The surface that the binder covered was a set of strands and adjoining loops on a FeoA-like domain protein of ferrous iron transport from Pleurocapsales. The binder was a nanobody, numbered here sequentially along its chain. All structures and reported effects on binding came from computation, not experiment.

Target sequence: MLVQTNIKELSMGSVATVVGFDKVYGGYIGKLLAKGLTPGTTFTVLNLTLPGSEIAIMLPEKIVKLSKPEVDALCIEEIKEEEV

Starting nanobody: DVQLVESGGGLVQPGGSLRLSCAASGRDASILPAGWFRQAPGKEREFVVAITRSGETYDAVSLEGRFTISRDNAKNTVYLQINSLRPEDTAVYYCASVILFYDSSTGQYVPKTYWGQGTLVTVSS

Folding the sequences together gives this model.
């Protein structure tokens, strides 16, 4: 099972779950944890077009901005959508 | 299953205001967290504004603060207030939420993503 979907490959409004971290970017893991991005956390992609390749996501309780290295450190699994 | 229903769209003049509503149809479904997105003809869907379960909000900077999300917990409804409407705001507006459901067969909460069918806002001079 490949779980290395990058957030920037998703659409605005997509929902994903944190499944882990890429150790190549290990210096950013602490920042991600402090922002609440623990394994099992569900989030929604809000804005993919911020300057500097920064993205905005929404956790259930807060809104978080991620820098490019933080995005690269984050391993996620997309939750498949049901459109109505 | 649960369905999100947007309402409140219509025809407005430039400079006007409009309030959209998004309600979950279904018992016990929480609409929070929630977000509003829009799609103009021939364009990709774009983010407008979001609200967390704790009430923190985030709006797209390009919209210059003209779009405000709010909630009514008693009605399980979120709103989008649109001010200073411009012709470029013409679009179908969608609300979206992730709703957690308890699955008694597994004993776990399962997230499901829901989108409404959209409500049209037309801004014309």
């Amino acid at each position: 099972m490949l779980v290395q979907t990058n957030i920037k490959e998703l659409s605005m409004g997509s929902v994903a779950t944190v499944v882990g971290f890429d150790k190549v970017y290990g210096g950013y893991i602490g920042k991600l944890l402090a922002k609440g991005l623990t394994p099992g956390t569900t989030f929604t992609v809000l804005n993919l077009t911020l300057p500097g390749s920064e993205i905005a996501i929404m956790l259930p309780e807060k809104i978080v901005k991620l820098s490019k290295p933080e995005v690269d450190a984050l391993c996620i699994e997309e939750i498949k959508e049901e459109e109505v | 299953d649960v369905q999100l229903v947007e309402s409140g769209g219509g025809l407005v003049q430039p400079g006007g205001s409009l309030r959209l509503s998004c309600a979950a149809s279904g018992r016990d479904a929480s609409i929070l967290p929630a977000g509003w997105f829009r799609q103009a003809p021939g364009k990709e869907r774009e983010f407008v504004v979001a609200i967390t379960r704790s009430g923190e909000t985030y709006d797209a900077v390009s919209l210059e603060g003209r779009f405000t999300i709010s909630r009514d917990n008693a009605k399980n409804t979120v709103y989008l207030q649109i001010n200073s409407l411009r012709p470029e705001d013409t679009a179908v507006y969608y609300c979206a939420s992730v709703i957690l459901f308890y699955d008694s067969s597994t004993g776990q909460y399962v997230p499901k993503t829901y989108w409404g069918q959209g409500t049209l806002v037309t801004v014309s001079s």

At the outset, the binder's framework residues F37, R45, F47 and W115 lay around target M12 and G13. CDR2 covered target L46, M58 and the stretch from P60 to I63, while CDR1 reached M58 and CDR3 reached V15 and I79.

The first mutant combined A to E at position 50, I to L at position 51 and R to Y at position 53. It was predicted to be a far worse binder than the starting design, and no reliable complex emerged. The binder's A50 had rested against target L46 and M58, I51 had grazed M58, and R53 had formed a salt bridge with target E61. A charge among nonpolar side chains or the loss of that bridge could have been responsible.

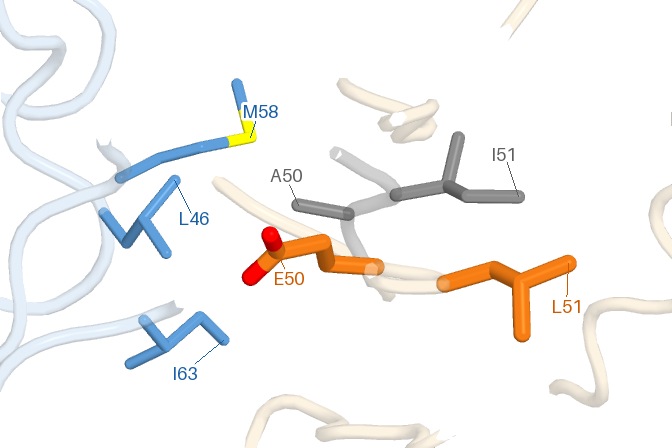
A to E at position 50 and I to L at position 51 are shown near target L46, M58 and I63, with old side chains gray, new ones orange and target residues blue. Each close-up shows one of several predicted models, with close polar atoms joined by dashes; only those that persist from model to model count as bonds in the text.

Substituting A to D at position 34, S to D at position 54 and V to I at position 98 likely made the binder looser. The model could not place it with confidence. The binder's A34 had lain at the edge of target M58, V98 had touched V15, and S54 had hydrogen-bonded to the backbone of E61. Aspartate beside that glutamate may have been repelled, although no substitution was tested alone.

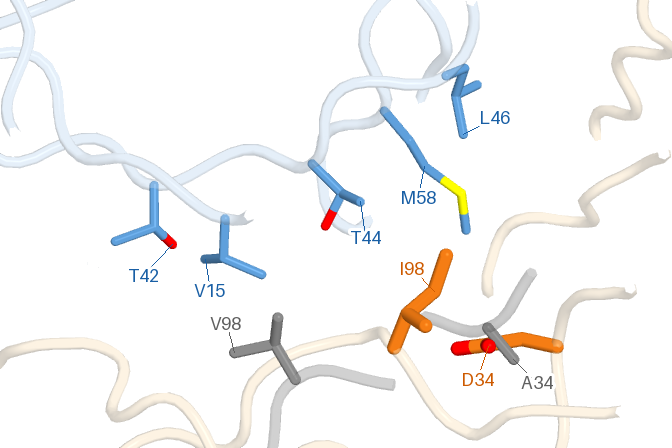
V to I at position 98 and A to D at position 34 are shown with target V15, T42, T44, L46 and M58.

With T to L at position 52, S to Y at position 54 and Y to F at position 58, the binder appeared in the model to bind far less tightly, and its placement was uncertain. Its T52 had nestled among target M58, E61, K62 and I63, and its Y58 against L46, A56, I63 and K65. The larger residues at positions 52 and 54 may have crowded the target's loop.

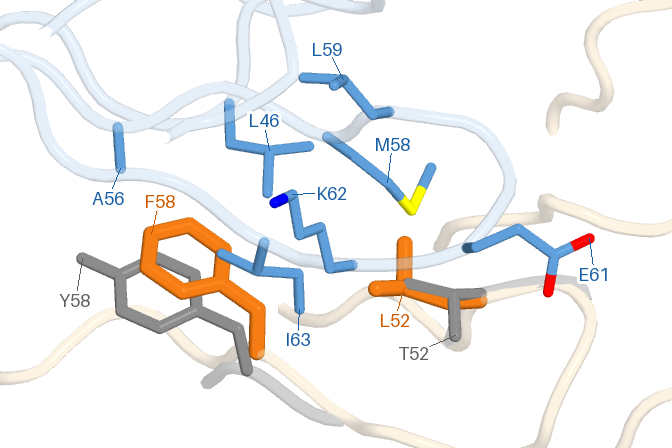
Y to F at position 58 and T to L at position 52 are laid onto the earlier pose near target L46, A56, M58 and I63.

The mutant carrying only A to D at position 50 was computed to be a far worse binder, with no dependable binding geometry. A carboxylate replacing the methyl group against target L46 and M58 would probably have shed water without finding a polar partner.

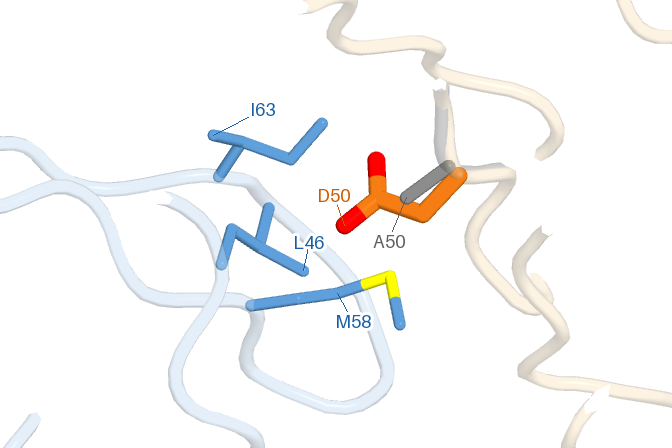
A to D at position 50 is laid onto the earlier pose beside target L46, M58 and I63.

Substituting A to S at position 50 likewise made the binder much looser in the prediction, leaving its position unresolved. Serine is scarcely larger than alanine, so even a neutral hydroxyl seemed unwelcome against target L46 and M58.

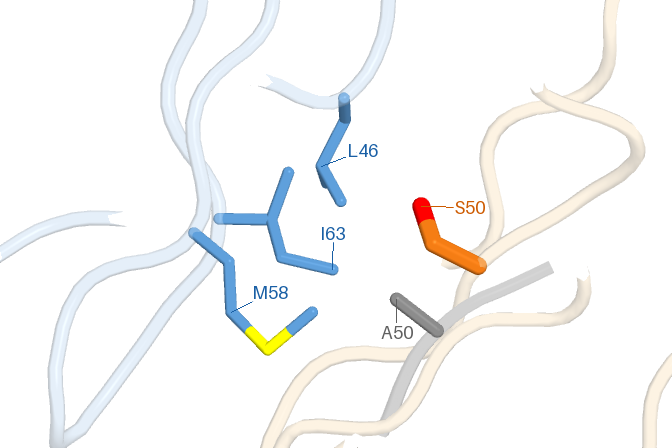
A to S at position 50 is shown beside target L46, M58 and I63.

With A to L at position 50, R to M at position 53 and S to H at position 54, the binder was expected to bind far less tightly. No trustworthy complex was obtained. Leucine matched the nonpolar character of target L46 and M58 but may have been too large, and the other substitutions removed the side chains that had bonded to target E61.

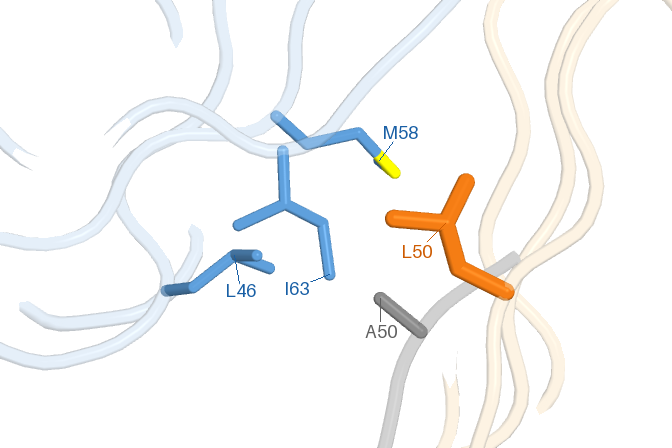
A to L at position 50 is shown beside target L46, M58 and I63.

The mutant with P to S at position 33, R to W at position 53 and V to G at position 98 was predicted to be about as good as the starting design, which was retained. The binder shifted, and its S33 kept proline's contact with target M58 while adding hydrogen bonds to the backbone of L59 and P60. However, its W53 lost the salt bridge to target E61, and G98 lost contact with V15. Gains and losses may have cancelled.

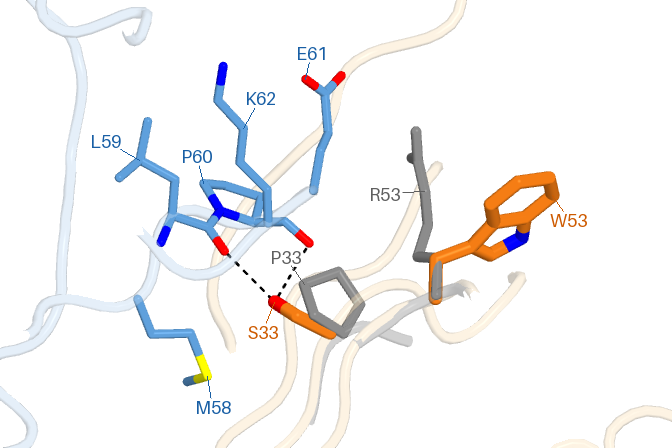
P to S at position 33 and R to W at position 53 are shown near target M58 to K62, with the old binder laid onto the new pose.

Substituting L to W at position 32 likely made the binder tighter, and this became the best design so far. Neither residue touched the target steadily. A contact appeared elsewhere, between binder W115 and target E81, but it offered no clear explanation for the gain.

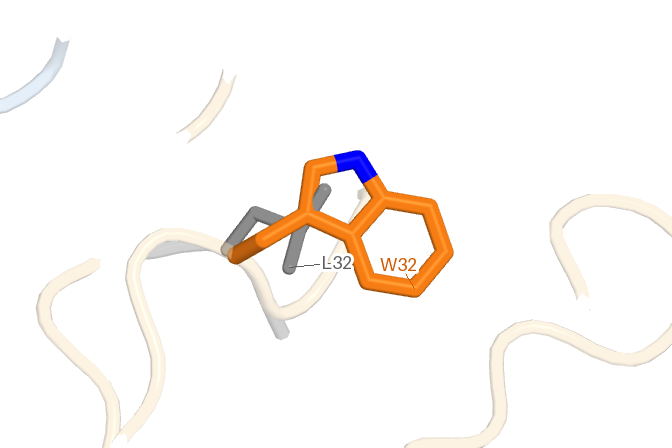
L to W at position 32 is shown with no target residue close enough to be drawn.

With P to S at position 33, V to H at position 98 and P to T at position 111, the binder was modelled as binding far more tightly, and all three were carried forward. Where valine had touched target V15, the binder's H98 lay against T42, F43, M58, L59 and P60, hydrogen-bonding to T44 and the backbone of M58. Its S33 again bonded to the backbone of target L59 and P60. As the binder shifted, T111 moved from target T42 and I79 to P60, and W32 settled against P60 and E61. A ring able to both fill space and form hydrogen bonds plausibly suited this partly polar patch, though the credit belonged to the group.

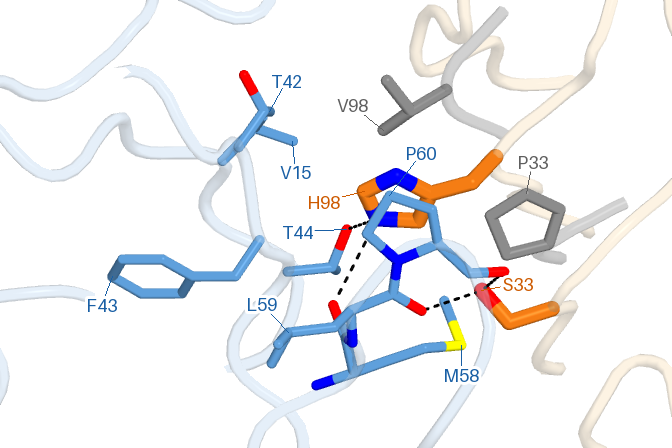
V to H at position 98 and P to S at position 33 are shown with target V15, T42 to T44 and M58 to P60.

The mutant bearing S to V at position 33, A to L at position 50 and I to G at position 51 was computed to be far worse than the best design so far, and could not be reliably positioned. Valine removed a hydroxyl beside the target's L59 and P60 backbone, and leucine again added bulk beside target L46. Glycine may also have loosened CDR2.

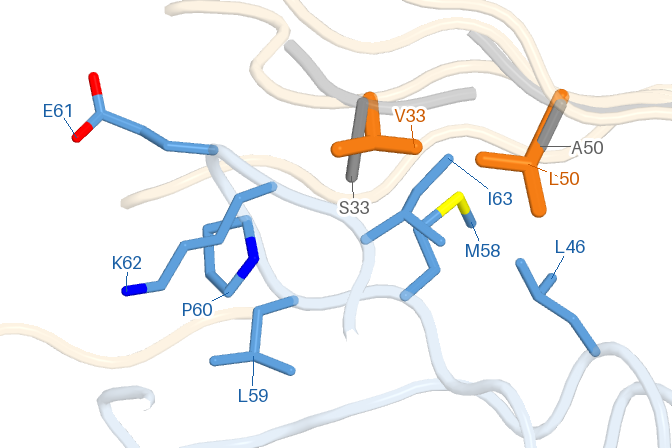
S to V at position 33 and A to L at position 50 are laid onto the earlier pose near target L46 and M58 to I63.

Substituting W to R at position 32, Y to F at position 58 and H to W at position 98 likely left binding neither tighter nor looser, and the mutant was not adopted. The binder's R32 gave up target P60 but took over the salt bridge to E61 from R53. Its F58 retained target A56 and I63 and added L50. Its W98 preserved histidine's hydrogen bonds and most of its neighbours, suggesting that either ring could serve.

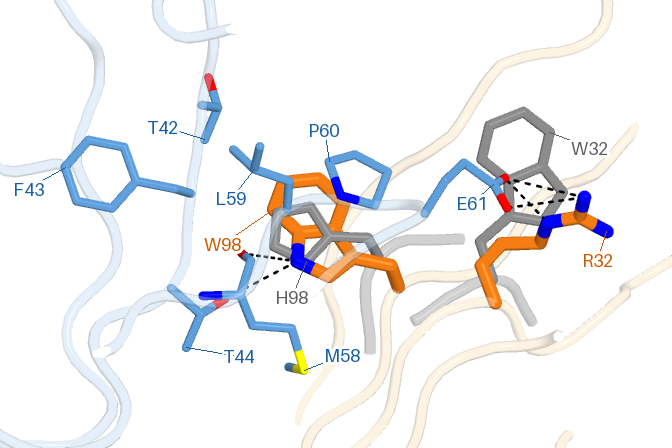
H to W at position 98 and W to R at position 32 are shown with target T42 to T44 and M58 to E61.

With G to V at position 35, T to I at position 52 and H to V at position 98, predicted binding was far weaker. The binder's V35 reached target L46 and I52 added E61, but V98 made none of histidine's contacts. Its S33 also lost hydrogen bonds to target L59 and P60. The added nonpolar contact apparently could not replace this network.

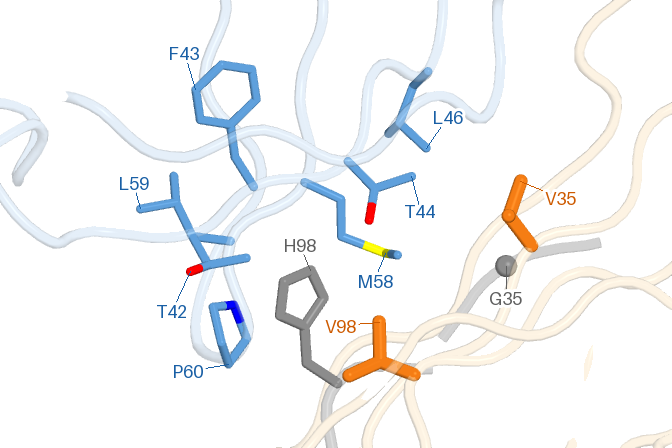
H to V at position 98 and G to V at position 35 are shown with target T42 to T44, L46 and M58 to P60.

The mutant with A to I at position 50 alone was predicted to be a far worse binder, and no credible complex resulted. Alanine had still been resting on target L46. Taken with the polar replacements, this implied a nonpolar space with room for little more than a methyl group.

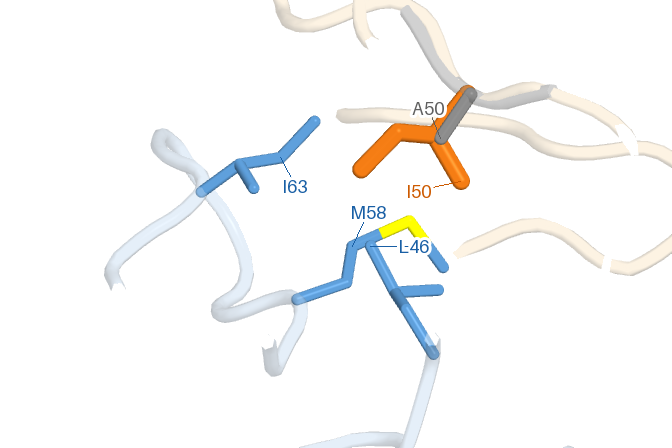
A to I at position 50 is laid onto the earlier pose beside target L46, M58 and I63.

Substituting I to V at position 31, T to S at position 52 and A to S at position 96 likely made the binder tighter, giving a new best design so far. Position 31 stayed clear of the target, and position 96 still only skimmed target M58. The binder's S52 touched target K62 and I63 more lightly than threonine had, while A50 gained I63 and R53 formed a backbone hydrogen bond with E61. The smaller residue may have let CDR2 settle closer, but its effect was not isolated.

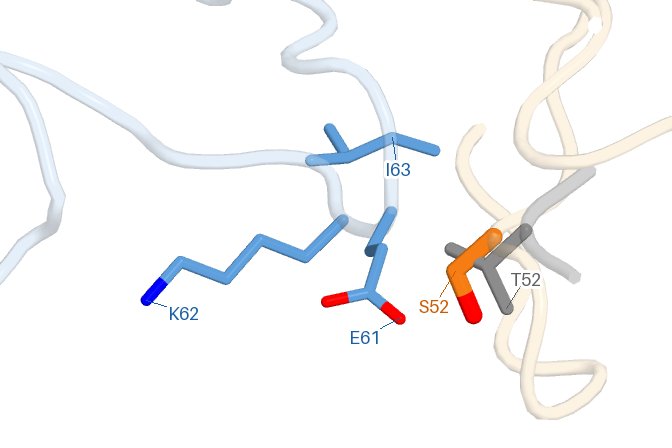
T to S at position 52 is shown beside target E61, K62 and I63.

With D to V at position 103, the modelled binder appeared to bind about as tightly, and the substitution was not kept. Neither side chain at this CDR3 position made lasting contact with the target.

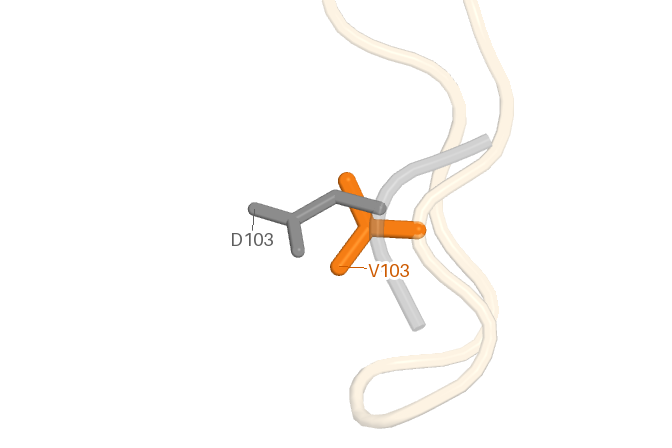
D to V at position 103 is shown with no target residue close enough to be drawn.

The mutant carrying G to Y at position 35 was computed to be far worse than the best design so far. Glycine had only brushed target M58, whereas tyrosine lay against T44, L46 and M58 and hydrogen-bonded to T44. Yet the binder shifted, and its S33 lost its bonds to target L59 and P60. Similar losses had accompanied valine here, suggesting that bulk pried CDR1 away from the target's backbone.

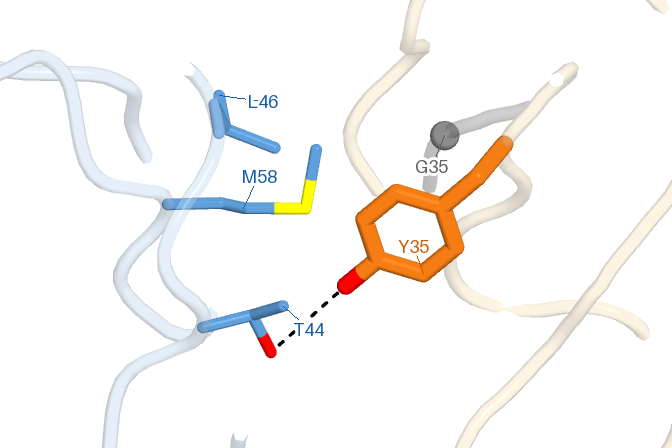
G to Y at position 35 is shown with target T44, L46 and M58.

Substituting S to R at position 52 likely made the binder far looser, with no well-defined complex. Serine had fitted lightly against target E61, K62 and I63. Although arginine might have paired with E61, it was probably too large, consistent with the poor showing of the mutants containing leucine or isoleucine there.

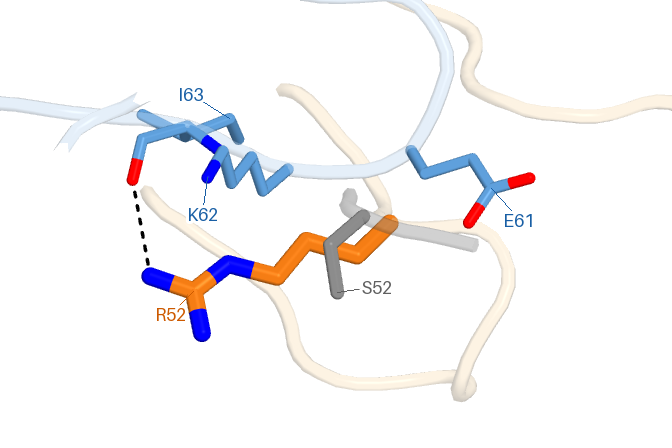
S to R at position 52 is shown beside target E61, K62 and I63.

The best design overall carried V31, W32, S33, S52, S96, H98 and T111. Its interface was modelled with confidence, and it was predicted to bind far better than the starting nanobody.

Final sequence: DVQLVESGGGLVQPGGSLRLSCAASGRDASVWSAGWFRQAPGKEREFVVAISRSGETYDAVSLEGRFTISRDNAKNTVYLQINSLRPEDTAVYYCSSHILFYDSSTGQYVTKTYWGQGTLVTVSS

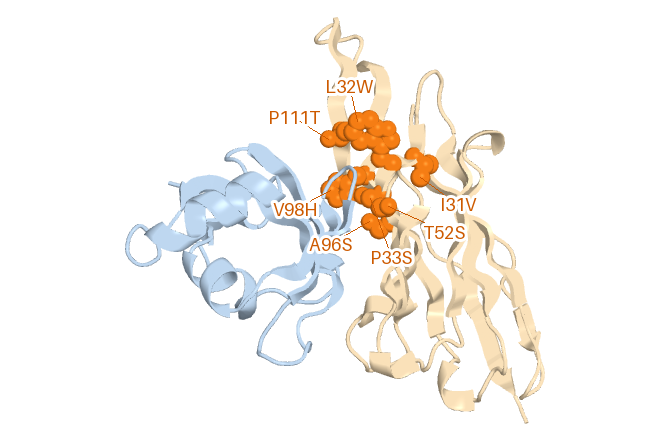
The final complex is shown with the target pale blue, the binder pale orange and the side chains that differ from the start as orange spheres.

The predictions favored a binder that hydrogen-bonded to the target's backbone from M58 to E61. This called for serine at binder position 33 and a hydrogen-bonding ring, histidine or perhaps tryptophan, at position 98 beside target T44. Tryptophan at position 32 covered target P60 and E61, and an arginine at position 53, or alternatively 32, paired with E61. An aromatic residue at position 58 lay on target A56 and I63, while the binder's F37, R45 and F47 held the region around target M12. Elsewhere the predictions favored small residues: glycine at position 35, alanine at 50 and serine or threonine at 52. They disfavored bulk at any of these three positions and polarity at position 50, and new contacts did not pay when the backbone hydrogen bonds were lost.